Target, the bacterial tRNA threonylcarbamoyladenosine biosynthesis protein TsaE: MHYKVEKLTFISRSPEETKEIASTVASRFREKKLFLLFGELGSGKTLFVKGVSKVFGVPEDEITSPTFSIIQEYYGEEKNIAHVDLYRIDREEDLGDILNYIYEKISHGDYVIFVEWAEKLDINHYKDESYIIIKIRVLERDNEREIEITVPNN
Binder, a 91-residue minibinder, as it starts: SRREEFARLVSKLTPKQRRVFMAVVREFANGNIEPSETYRQFSGISIKEPSRTYSQASKKINALLRELAGGDRELLQELRDEIIEYAREQQ

A model of the two together, with the target as the first chain:
């Protein structure tokens, strides 16, 4: 009974609200180093990254999905950002290399890592409380999203 | 030809953008997934923020590929794969 999981749910009605929710979550959980993003194509995962990145001193206009590489790095005044997009990754060997990269950057302490399409990672083997789970679900009304935040606490 | 088309697309980047874009994509295509290692290639020259330069170049190339694909999502994905291979072949 000593697992501690905090769960928050928000409704976003616009891209701007999605970014505002992301900024709020990042400010409240500033110590978290790994943001695991779940959601369908077009759900707003990259918008969420933009909202968080501003809190760590990386202008949102610098953030783009890593189209021609799997990983893109941005260097901010407070933290560096590693933006990982697993959409194109299918092989276990490639996932292993990416996991090693993520663990190395977490160990530096100066990085916040975003993983889009985190469904491809086996999170159940991940016991470090430094992560936060972001699930974005498209609702029936246009532009509405449910954003569910799961935060393991000690 | 497709190679000539990609050469025209990358020529629309600034010289700094083209150098950084081609280097990052080539290193990725050759299995080097860590961008900071590639950015060190620009130390000692006039590219002070290579990650920002790459992001700008990447956005511009992706927009040009979307125009070339004309709304065909399968073609767009093929073009993205092909320009990565084009960058790998340019040394």
């Amino acid at each position: 009974m000593h697992y501690k999981v905090e769960k928050l749910t928000f409704i976003s009605r616009s891209p701007e609200e999605t970014k505002e929710i992301a900024s709020t979550v990042a400010s409240r959980f500033r110590e978290k180093k790994l943001f695991l993003l779940f959601g369908e194509l077009g759900s707003g995962k990259t918008l969420f990254v933009k909202g968080v990145s501003k809190v760590f001193g990386v202008p949102e206009d610098e953030i783009t999905s890593p189209t021609f590489s799997i990983i893109q790095e941005y260097y901010g005044e407070e933290k560096n950002i590693a933006h990982v997009d697993l959409y194109r990754i299918d092989r276990e060997e490639d996932l292993g290399d990416i996991l090693n990269y993520i663990y190395e950057k977490i160990s530096h302490g100066d990085y916040v890592i975003f993983v889009e399409w985190a469904e491809k990672l086996d999170i159940n083997h991940y016991k470090d409380e430094s992560y936060i789970i972001i699930k974005i679900r498209v609702l029936e009304r246009d532009n509405e999203r449910e954003i569910e935040i799961t935060v393991p606490n000690n | 030809s497709r190679r000539e088309e990609f050469a025209r697309l990358v020529s629309k980047l600034t010289p700094k953008q083209r150098r950084v874009f081609m280097a990052v994509v080539r290193e990725f295509a050759n299995g080097n997934i860590e961008p900071s290692e590639t950015y060190r290639q620009f130390s000692g020259i006039s590219i002070k923020e290579p990650s920002r330069t790459y992001s700008q170049a990447s956005k511009k190339i992706n927009a040009l590929l979307r125009e070339l694909a004309g709304g065909d999502r399968e073609l767009l994905q093929e073009l993205r794969d092909e320009i990565i291979e084009y960058a790998r072949e340019q040394q």

Every structure here, and every change in binding, is a computational model's prediction; none of it has been observed in an experiment.

The site centers on the target's Phe68, in an exposed loop. In the starting model the binder surrounds it with Phe21 and Phe28 from helix 2, Ser58, Ile61, Asn62 and Leu65 from helix 4, and Arg80, Ile83 and Ile84 from helix 5. Beside it runs a target strand, Ile71 to Tyr75, met by the binder's Ile33, Pro35, Tyr39, Ser51 and Tyr54. Charge frames the site: the target offers acidic Asp61, Glu62, Glu73, Asp97 and Glu104, and basic Arg88 and Lys105. Each round tests swaps on the best design so far.

## Round 1: Y39D + K59R

Problem: Tyr39 is on the binder's helix 3 and Lys59 on helix 4. What happens if the first becomes acidic and the second changes one basic group for another?

Solution: Together the swaps are expected to reduce affinity greatly, so the start is kept. Tyr39 lies against the target's Tyr75, while Lys59 touches Thr64 and hydrogen-bonds to the backbone of Asp61. The model finds no reliable placement for the variant, so its new contacts can't be read. Losing an aromatic partner for Tyr75 may contribute, but the pair isn't separated.

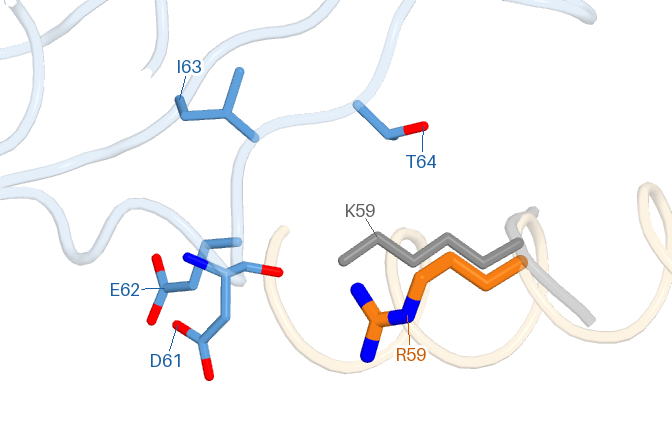
K59R, laid onto the earlier design's pose, near Asp61, Glu62 and Thr64; old side chain gray, new one orange, target residues blue. In every panel, a dashed line is a polar contact in that particular model; some don't hold up in repeat predictions, and the text doesn't count them.

## Round 2: I33R + R52N

Problem: Ile33 is in a binder loop, Arg52 on helix 4. Can the loop take a positive charge while the helix gives one up?

Solution: A large loss is predicted: this pair is expected to reduce affinity severely, and it is dropped. Ile33 packs against the target's Ile71, Asp97 and Ile98, and Arg52 forms a salt bridge with Glu62. Asn52, being neutral, cannot keep that salt bridge, which probably hurts. The variant has no dependable pose, and the share due to each swap is unknown.

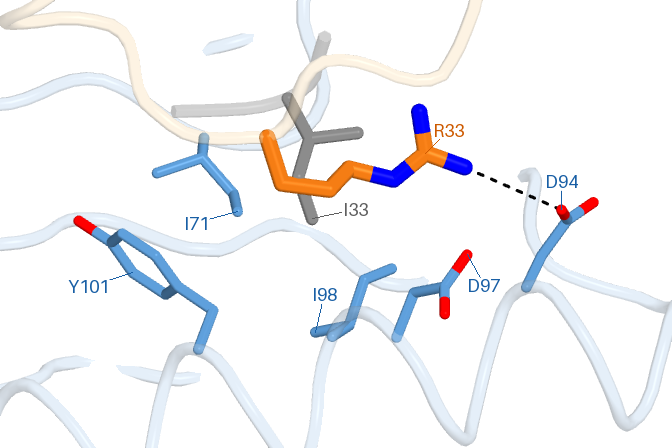
I33R near the target's Ile71, Asp97 and Ile98.

## Round 3: I33V + L65R

Problem: The same loop residue, Ile33, is now trimmed slightly, and Leu65 on helix 4 becomes a long, charged arginine. Does the interface tolerate both?

Solution: The pair is expected to leave affinity about unchanged, and the best design so far stays. Val33 keeps Asp97 but loses Ile71 and Ile98. Leu65 packs on Phe68, whereas Arg65 only grazes Thr67 and Phe68. Ser58 also leaves Phe68. Elsewhere, the binder's Val25 reaches Phe68, Ser51 hydrogen-bonds to the backbone of Glu73, and Asn62 bonds to Thr67. These gains may offset the losses.

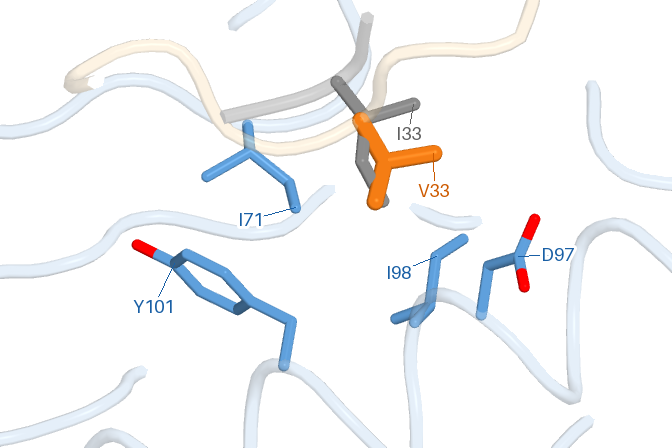
I33V near the target's Ile71, Asp97 and Ile98.

## Round 4: S36A + D81Q

Problem: Ser36 on helix 3 loses its hydroxyl, and Asp81 on helix 5 loses its charge. How much do these polar groups matter?

Solution: Little change is predicted; affinity is expected to hold steady, and neither swap is adopted. Residue 36 makes only slight contact with Glu73 and Tyr75 either way, losing a faint touch on Lys105. Asp81 has a salt bridge with the target's Arg88, which Gln81 replaces with a hydrogen bond. That remaining polar link may be enough.

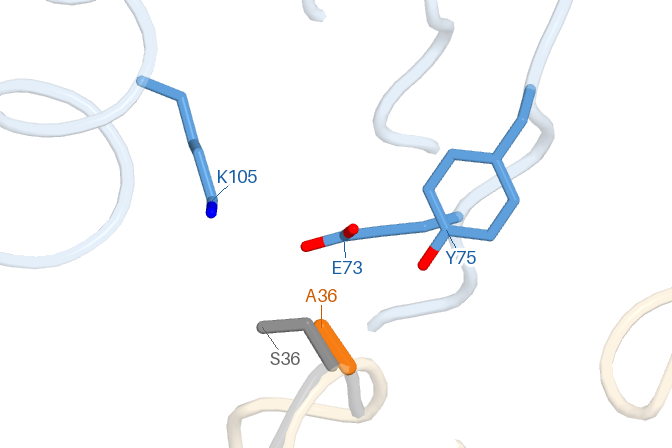
S36A near the target's Glu73, Tyr75 and Lys105.

## Round 5: V25G + D81E

Problem: Val25 on helix 2 shrinks to glycine, while Asp81 becomes the longer acid. Is this milder than the previous round?

Solution: No: the pair is expected to reduce affinity sharply, and the best design so far is unchanged. Val25 has only marginal contact with Phe68, and Asp81 pairs with Arg88. Since D81E preserves the charge, V25G is the likelier culprit, perhaps because glycine loosens helices. That is an inference, as the variant yields no trustworthy pose and the swaps are not tested apart.

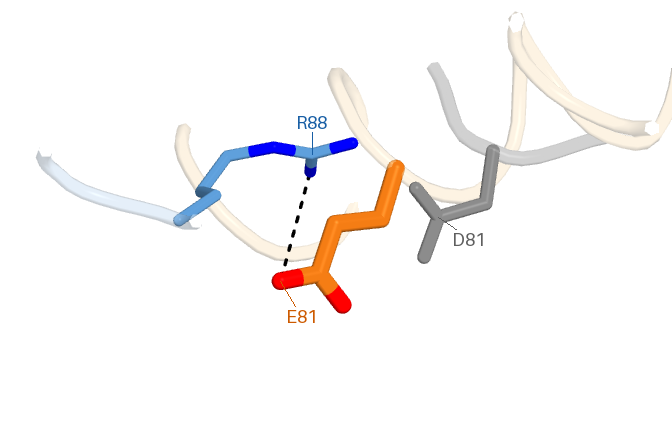
D81E near the target's Arg88.

## Round 6: F28Y + S58N

Problem: Phe28 on helix 2 gains a hydroxyl, and Ser58 on helix 4 becomes a larger amide. Does added polarity help around Phe68?

Solution: This pair is expected to enhance affinity, and both swaps are carried forward. Tyr28 keeps the contacts of Phe28 with Phe68, Ser69 and Ile70. Asn58 holds on to Phe68 and adds Thr64, a hydrogen bond to the backbone of Ser65 and another to Gln72. Asn62 also bonds to Thr67. The new contacts point to Asn58, though no variant isolates it.

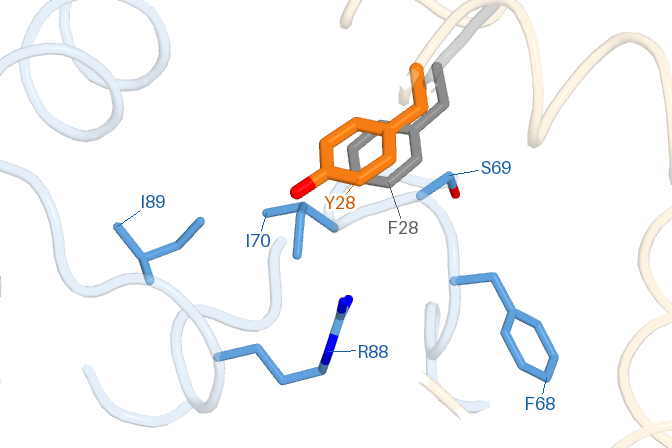
F28Y near the target's Phe68, Ser69 and Ile70.

## Round 7: Y28E + K59Q

Problem: Tyr28, just introduced, becomes acidic, and Lys59 on helix 4 becomes a neutral amide. Should an aromatic residue be given up here?

Solution: Again the swaps are expected to enhance affinity, and both join the best design so far. Glu28 gives up Phe68 but keeps Ser69 and Ile70, adding a hydrogen bond to the backbone of Ile70. Gln59 keeps the bond to the backbone of Asp61 and loses Thr64. Tyr54 now bonds to Ser69, Ser51 to the backbone of Glu73, and the backbone of Ser36 to Glu73. More polar contacts may explain the gain, with credit shared.

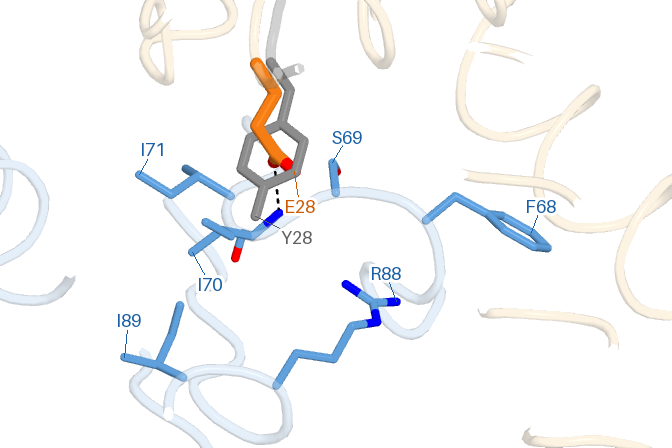
Y28E near the target's Phe68, Ser69, Ile70 and Arg88.

## Round 8: I47N + N62D

Problem: Both residues are on helix 4. Ile47 has no steady contact with the target, and Asn62 sits near the Phe68 loop. What do an amide and an acid do here?

Solution: The pair is expected to enhance affinity, so both swaps are kept. Asn47 now packs on Tyr75, as does neighboring Lys48. Asp62 stays on Phe68 but loses its contacts with Thr67, and the backbone of Ser36 loses its bond to Glu73. Fresh contact with Tyr75 is the clearest gain, but the two swaps are not separated.

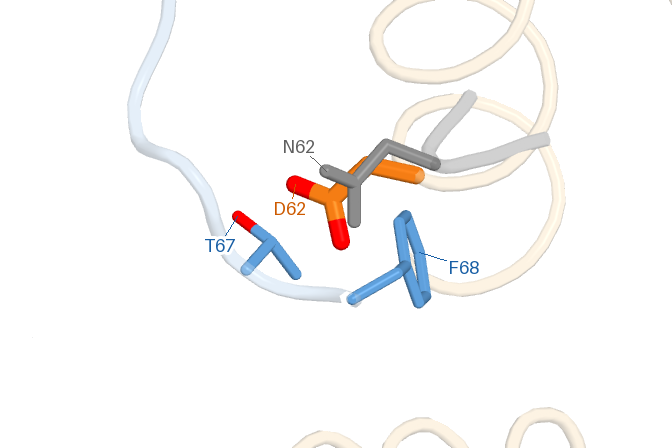
N62D near the target's Thr67 and Phe68.

## Round 9: Q17E + E28Y

Problem: Gln17 on helix 2 has no steady contact with the target. Glu28 goes back to tyrosine. Does the acid at 28 still earn its place?

Solution: Affinity is expected to stay about level, so Glu28 remains. In the current model it pairs with the target's Arg88 and bonds to the backbone of Ile70. Tyr28 loses both but regains Phe68. Hydrogen bonds from Tyr54 to Ser69 and Asn58 to Gln72 vanish, while Asn47 gains one to Tyr75. Aromatic packing may roughly repay the lost polar contacts.

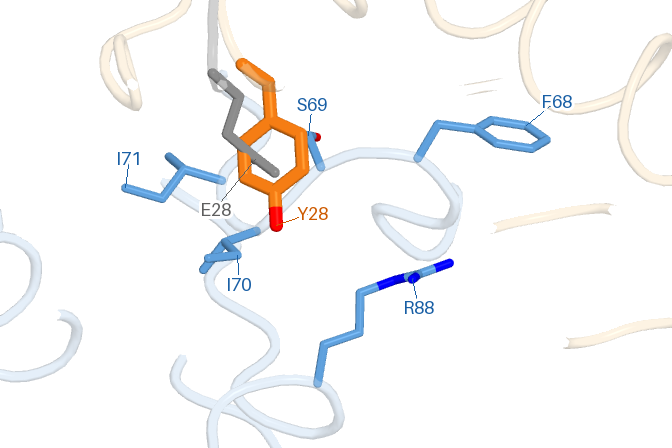
E28Y near the target's Phe68, Ile70 and Arg88.

## Round 10: E34A + N58S

Problem: Glu34, in a binder loop, lies among mixed charges on the target. Asn58 returns to serine. Are both side chains needed?

Solution: The model expects no real change in affinity, and the best design so far stands. Glu34 pairs with Lys105 but sits close to like-charged Glu73 and Glu104; Ala34 keeps only the packing on Tyr101. Removing attraction and repulsion together may nearly cancel. Ser58 retains Phe68 but loses Thr64 and both hydrogen bonds, and Glu28 loses its Arg88 pairing. Why these losses cost so little, the contacts don't say.

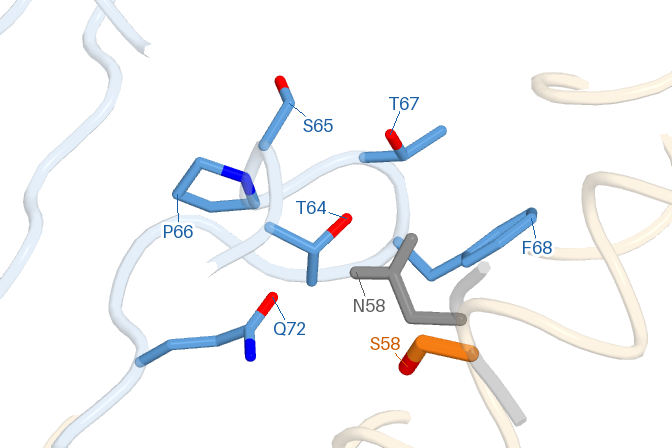
N58S near the target's Thr64, Ser65, Phe68 and Gln72.

## Round 11: E34A + L68V

Problem: E34A comes back, now with a small trim at Leu68 on helix 4, which has no steady target contact. Does the new company matter?

Solution: Once more, affinity is expected to be nearly the same, and nothing is adopted. Ala34 again gives up Lys105 and keeps Tyr101, while residue 68 stays clear of the target. The result fits the idea that attraction and repulsion at Glu34 largely balance.

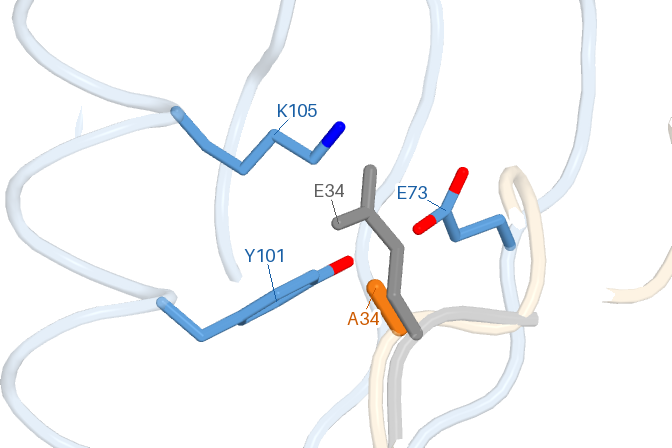
E34A near the target's Glu73, Tyr101 and Lys105.

## Round 12: I84A + R88N

Problem: On helix 5, Ile84 shrinks to alanine and the binder's own Arg88 becomes neutral. The latter lies close to the target's Arg88. Does easing that repulsion pay?

Solution: Not in this pairing, which is expected to reduce affinity; the best design so far remains. Ile84 packs on the target's Phe68 and Arg88, and Ala84 reaches neither. Asn88 removes the like-charge clash but makes no steady contact, and Gln77 leaves Tyr87. Lost greasy surface at 84 probably outweighs any relief.

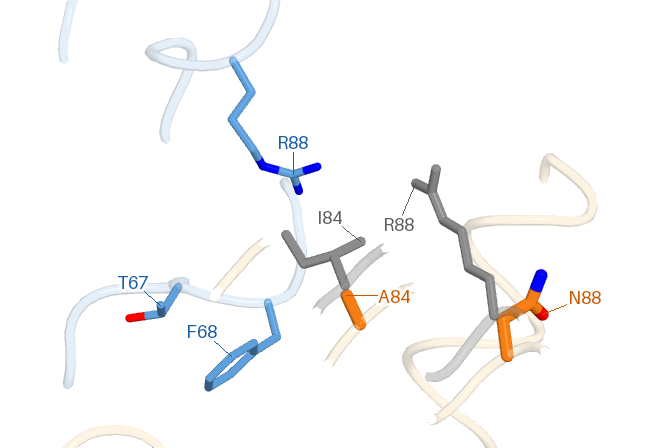
I84A and R88N near the target's Thr67, Phe68 and Arg88.

## Round 13: R52K + L65R

Problem: Arg52 keeps its charge but changes shape, and L65R returns. Is a positive charge at 52 sufficient?

Solution: The pair is expected to reduce affinity greatly and is rejected. Arg52 packs on Glu62 and forms a salt bridge with it; Leu65 covers Phe68. L65R was tolerated beside I33V, which casts suspicion on R52K, but the background has changed since then. With no reliable pose, the contacts offer no explanation.

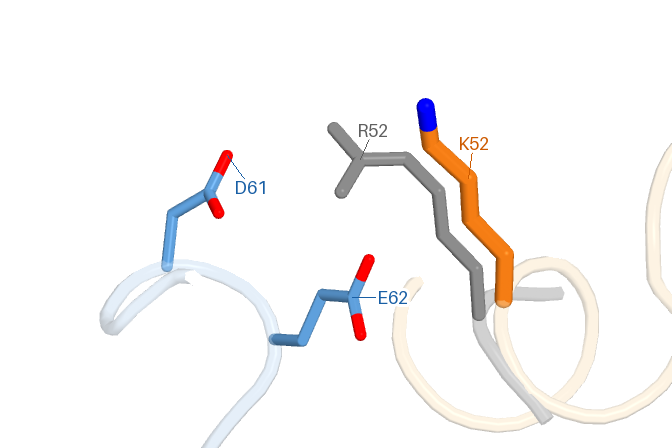
R52K, laid onto the earlier design's pose, near the target's Asp61 and Glu62.

## Round 14: K48R + N58D

Problem: Both are on helix 4. Lys48 becomes arginine, and Asn58 becomes its acidic counterpart. Do such close substitutes serve?

Solution: They are expected to reduce affinity, and neither is kept. Arg48 stays on Tyr75 but loses the salt bridge of Lys48 with Glu77. Asp58 trades Thr64, Ser65 and Gln72 for Thr67 and Phe68, bonding to the backbone of both. Tyr39 and Ser51 gain bonds to Gln72, whereas Ser55 loses the backbone of Glu62 and Gln77 loses Tyr87. With gains and losses mixed, the contacts alone don't settle the cause.

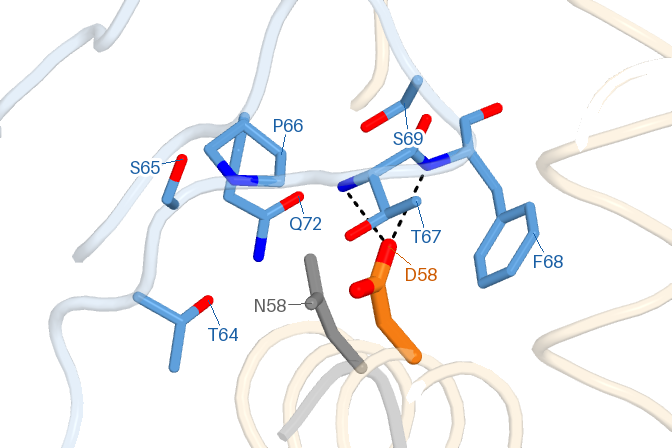
N58D near the target's Thr64, Ser65, Thr67, Phe68 and Gln72.

## Round 15: S36V + Y54K

Problem: Ser36 on helix 3 becomes a branched, greasy valine, and Tyr54 on helix 4 a charged lysine. Can the strand-facing side absorb this?

Solution: A steep drop is predicted: the swaps are expected to reduce affinity greatly, and the best design so far is retained. Tyr54 packs on Gln72 and bonds to Ser69, while Ser36 only skims Glu73 and Tyr75. Losing the aromatic ring at 54 is a plausible cause, but the variant has no settled pose and the swaps are not separated.

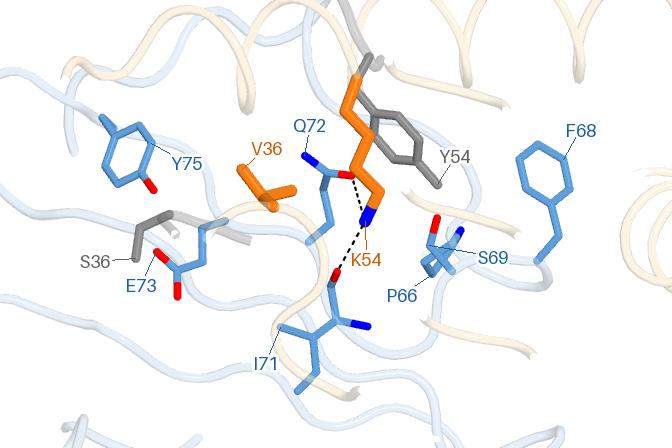
Y54K and S36V near the target's Ser69, Gln72, Glu73 and Tyr75.

## The design that stands

The overall best is the design from Round 8, which differs from the start by F28E, I47N, S58N, K59Q and N62D. It is expected to enhance affinity by a large margin over the start.

Final binder: SRREEFARLVSKLTPKQRRVFMAVVREEANGNIEPSETYRQFSGISNKEPSRTYSQANQKIDALLRELAGGDRELLQELRDEIIEYAREQQ

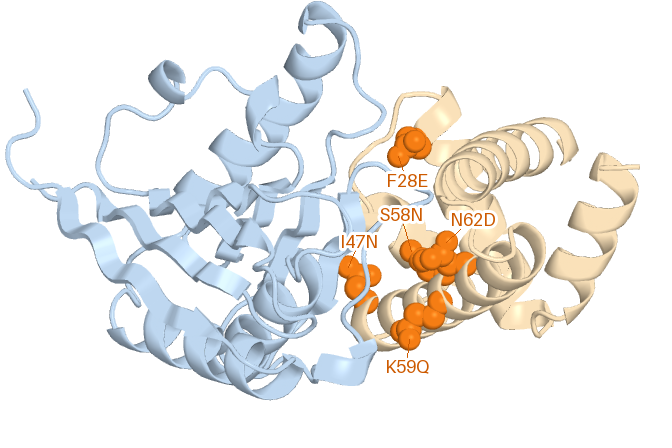
The whole final complex, target pale blue and binder pale orange, with side chains that differ from the start as orange spheres.

## What this target wants from a binder

The predictions favor a greasy pocket around the target's Phe68, built from Phe21, Ile61, Leu65, Ile83 and Ile84. Trimming Ile84 appears costly, though it was tested only with R88N. Leu65 is less clear, since arginine there was tolerated once and failed once in company.

Along the rim, they favor side chains that can hydrogen-bond. Asn58 suits the Ser65 and Gln72 region, though serine came out about level in a later round, and aspartate fared worse beside K48R. Position 28 accepts either an aromatic residue or glutamate, near Arg88. Gln59 and Asn47 belong to improved pairs, so their separate worth is unproven.

Arg52, facing Glu62, is best left alone: both rounds that replaced it fell sharply, each with a second swap. Tyr39 and Tyr54 are also safer kept aromatic, on similarly shared evidence. At loop position 33, a greasy residue looks wiser than a charged one, while Glu34 seems dispensable.

The main things to avoid are new charge in the greasy or aromatic contacts, glycine at helix position 25, and the assumption that a similar side chain will behave the same.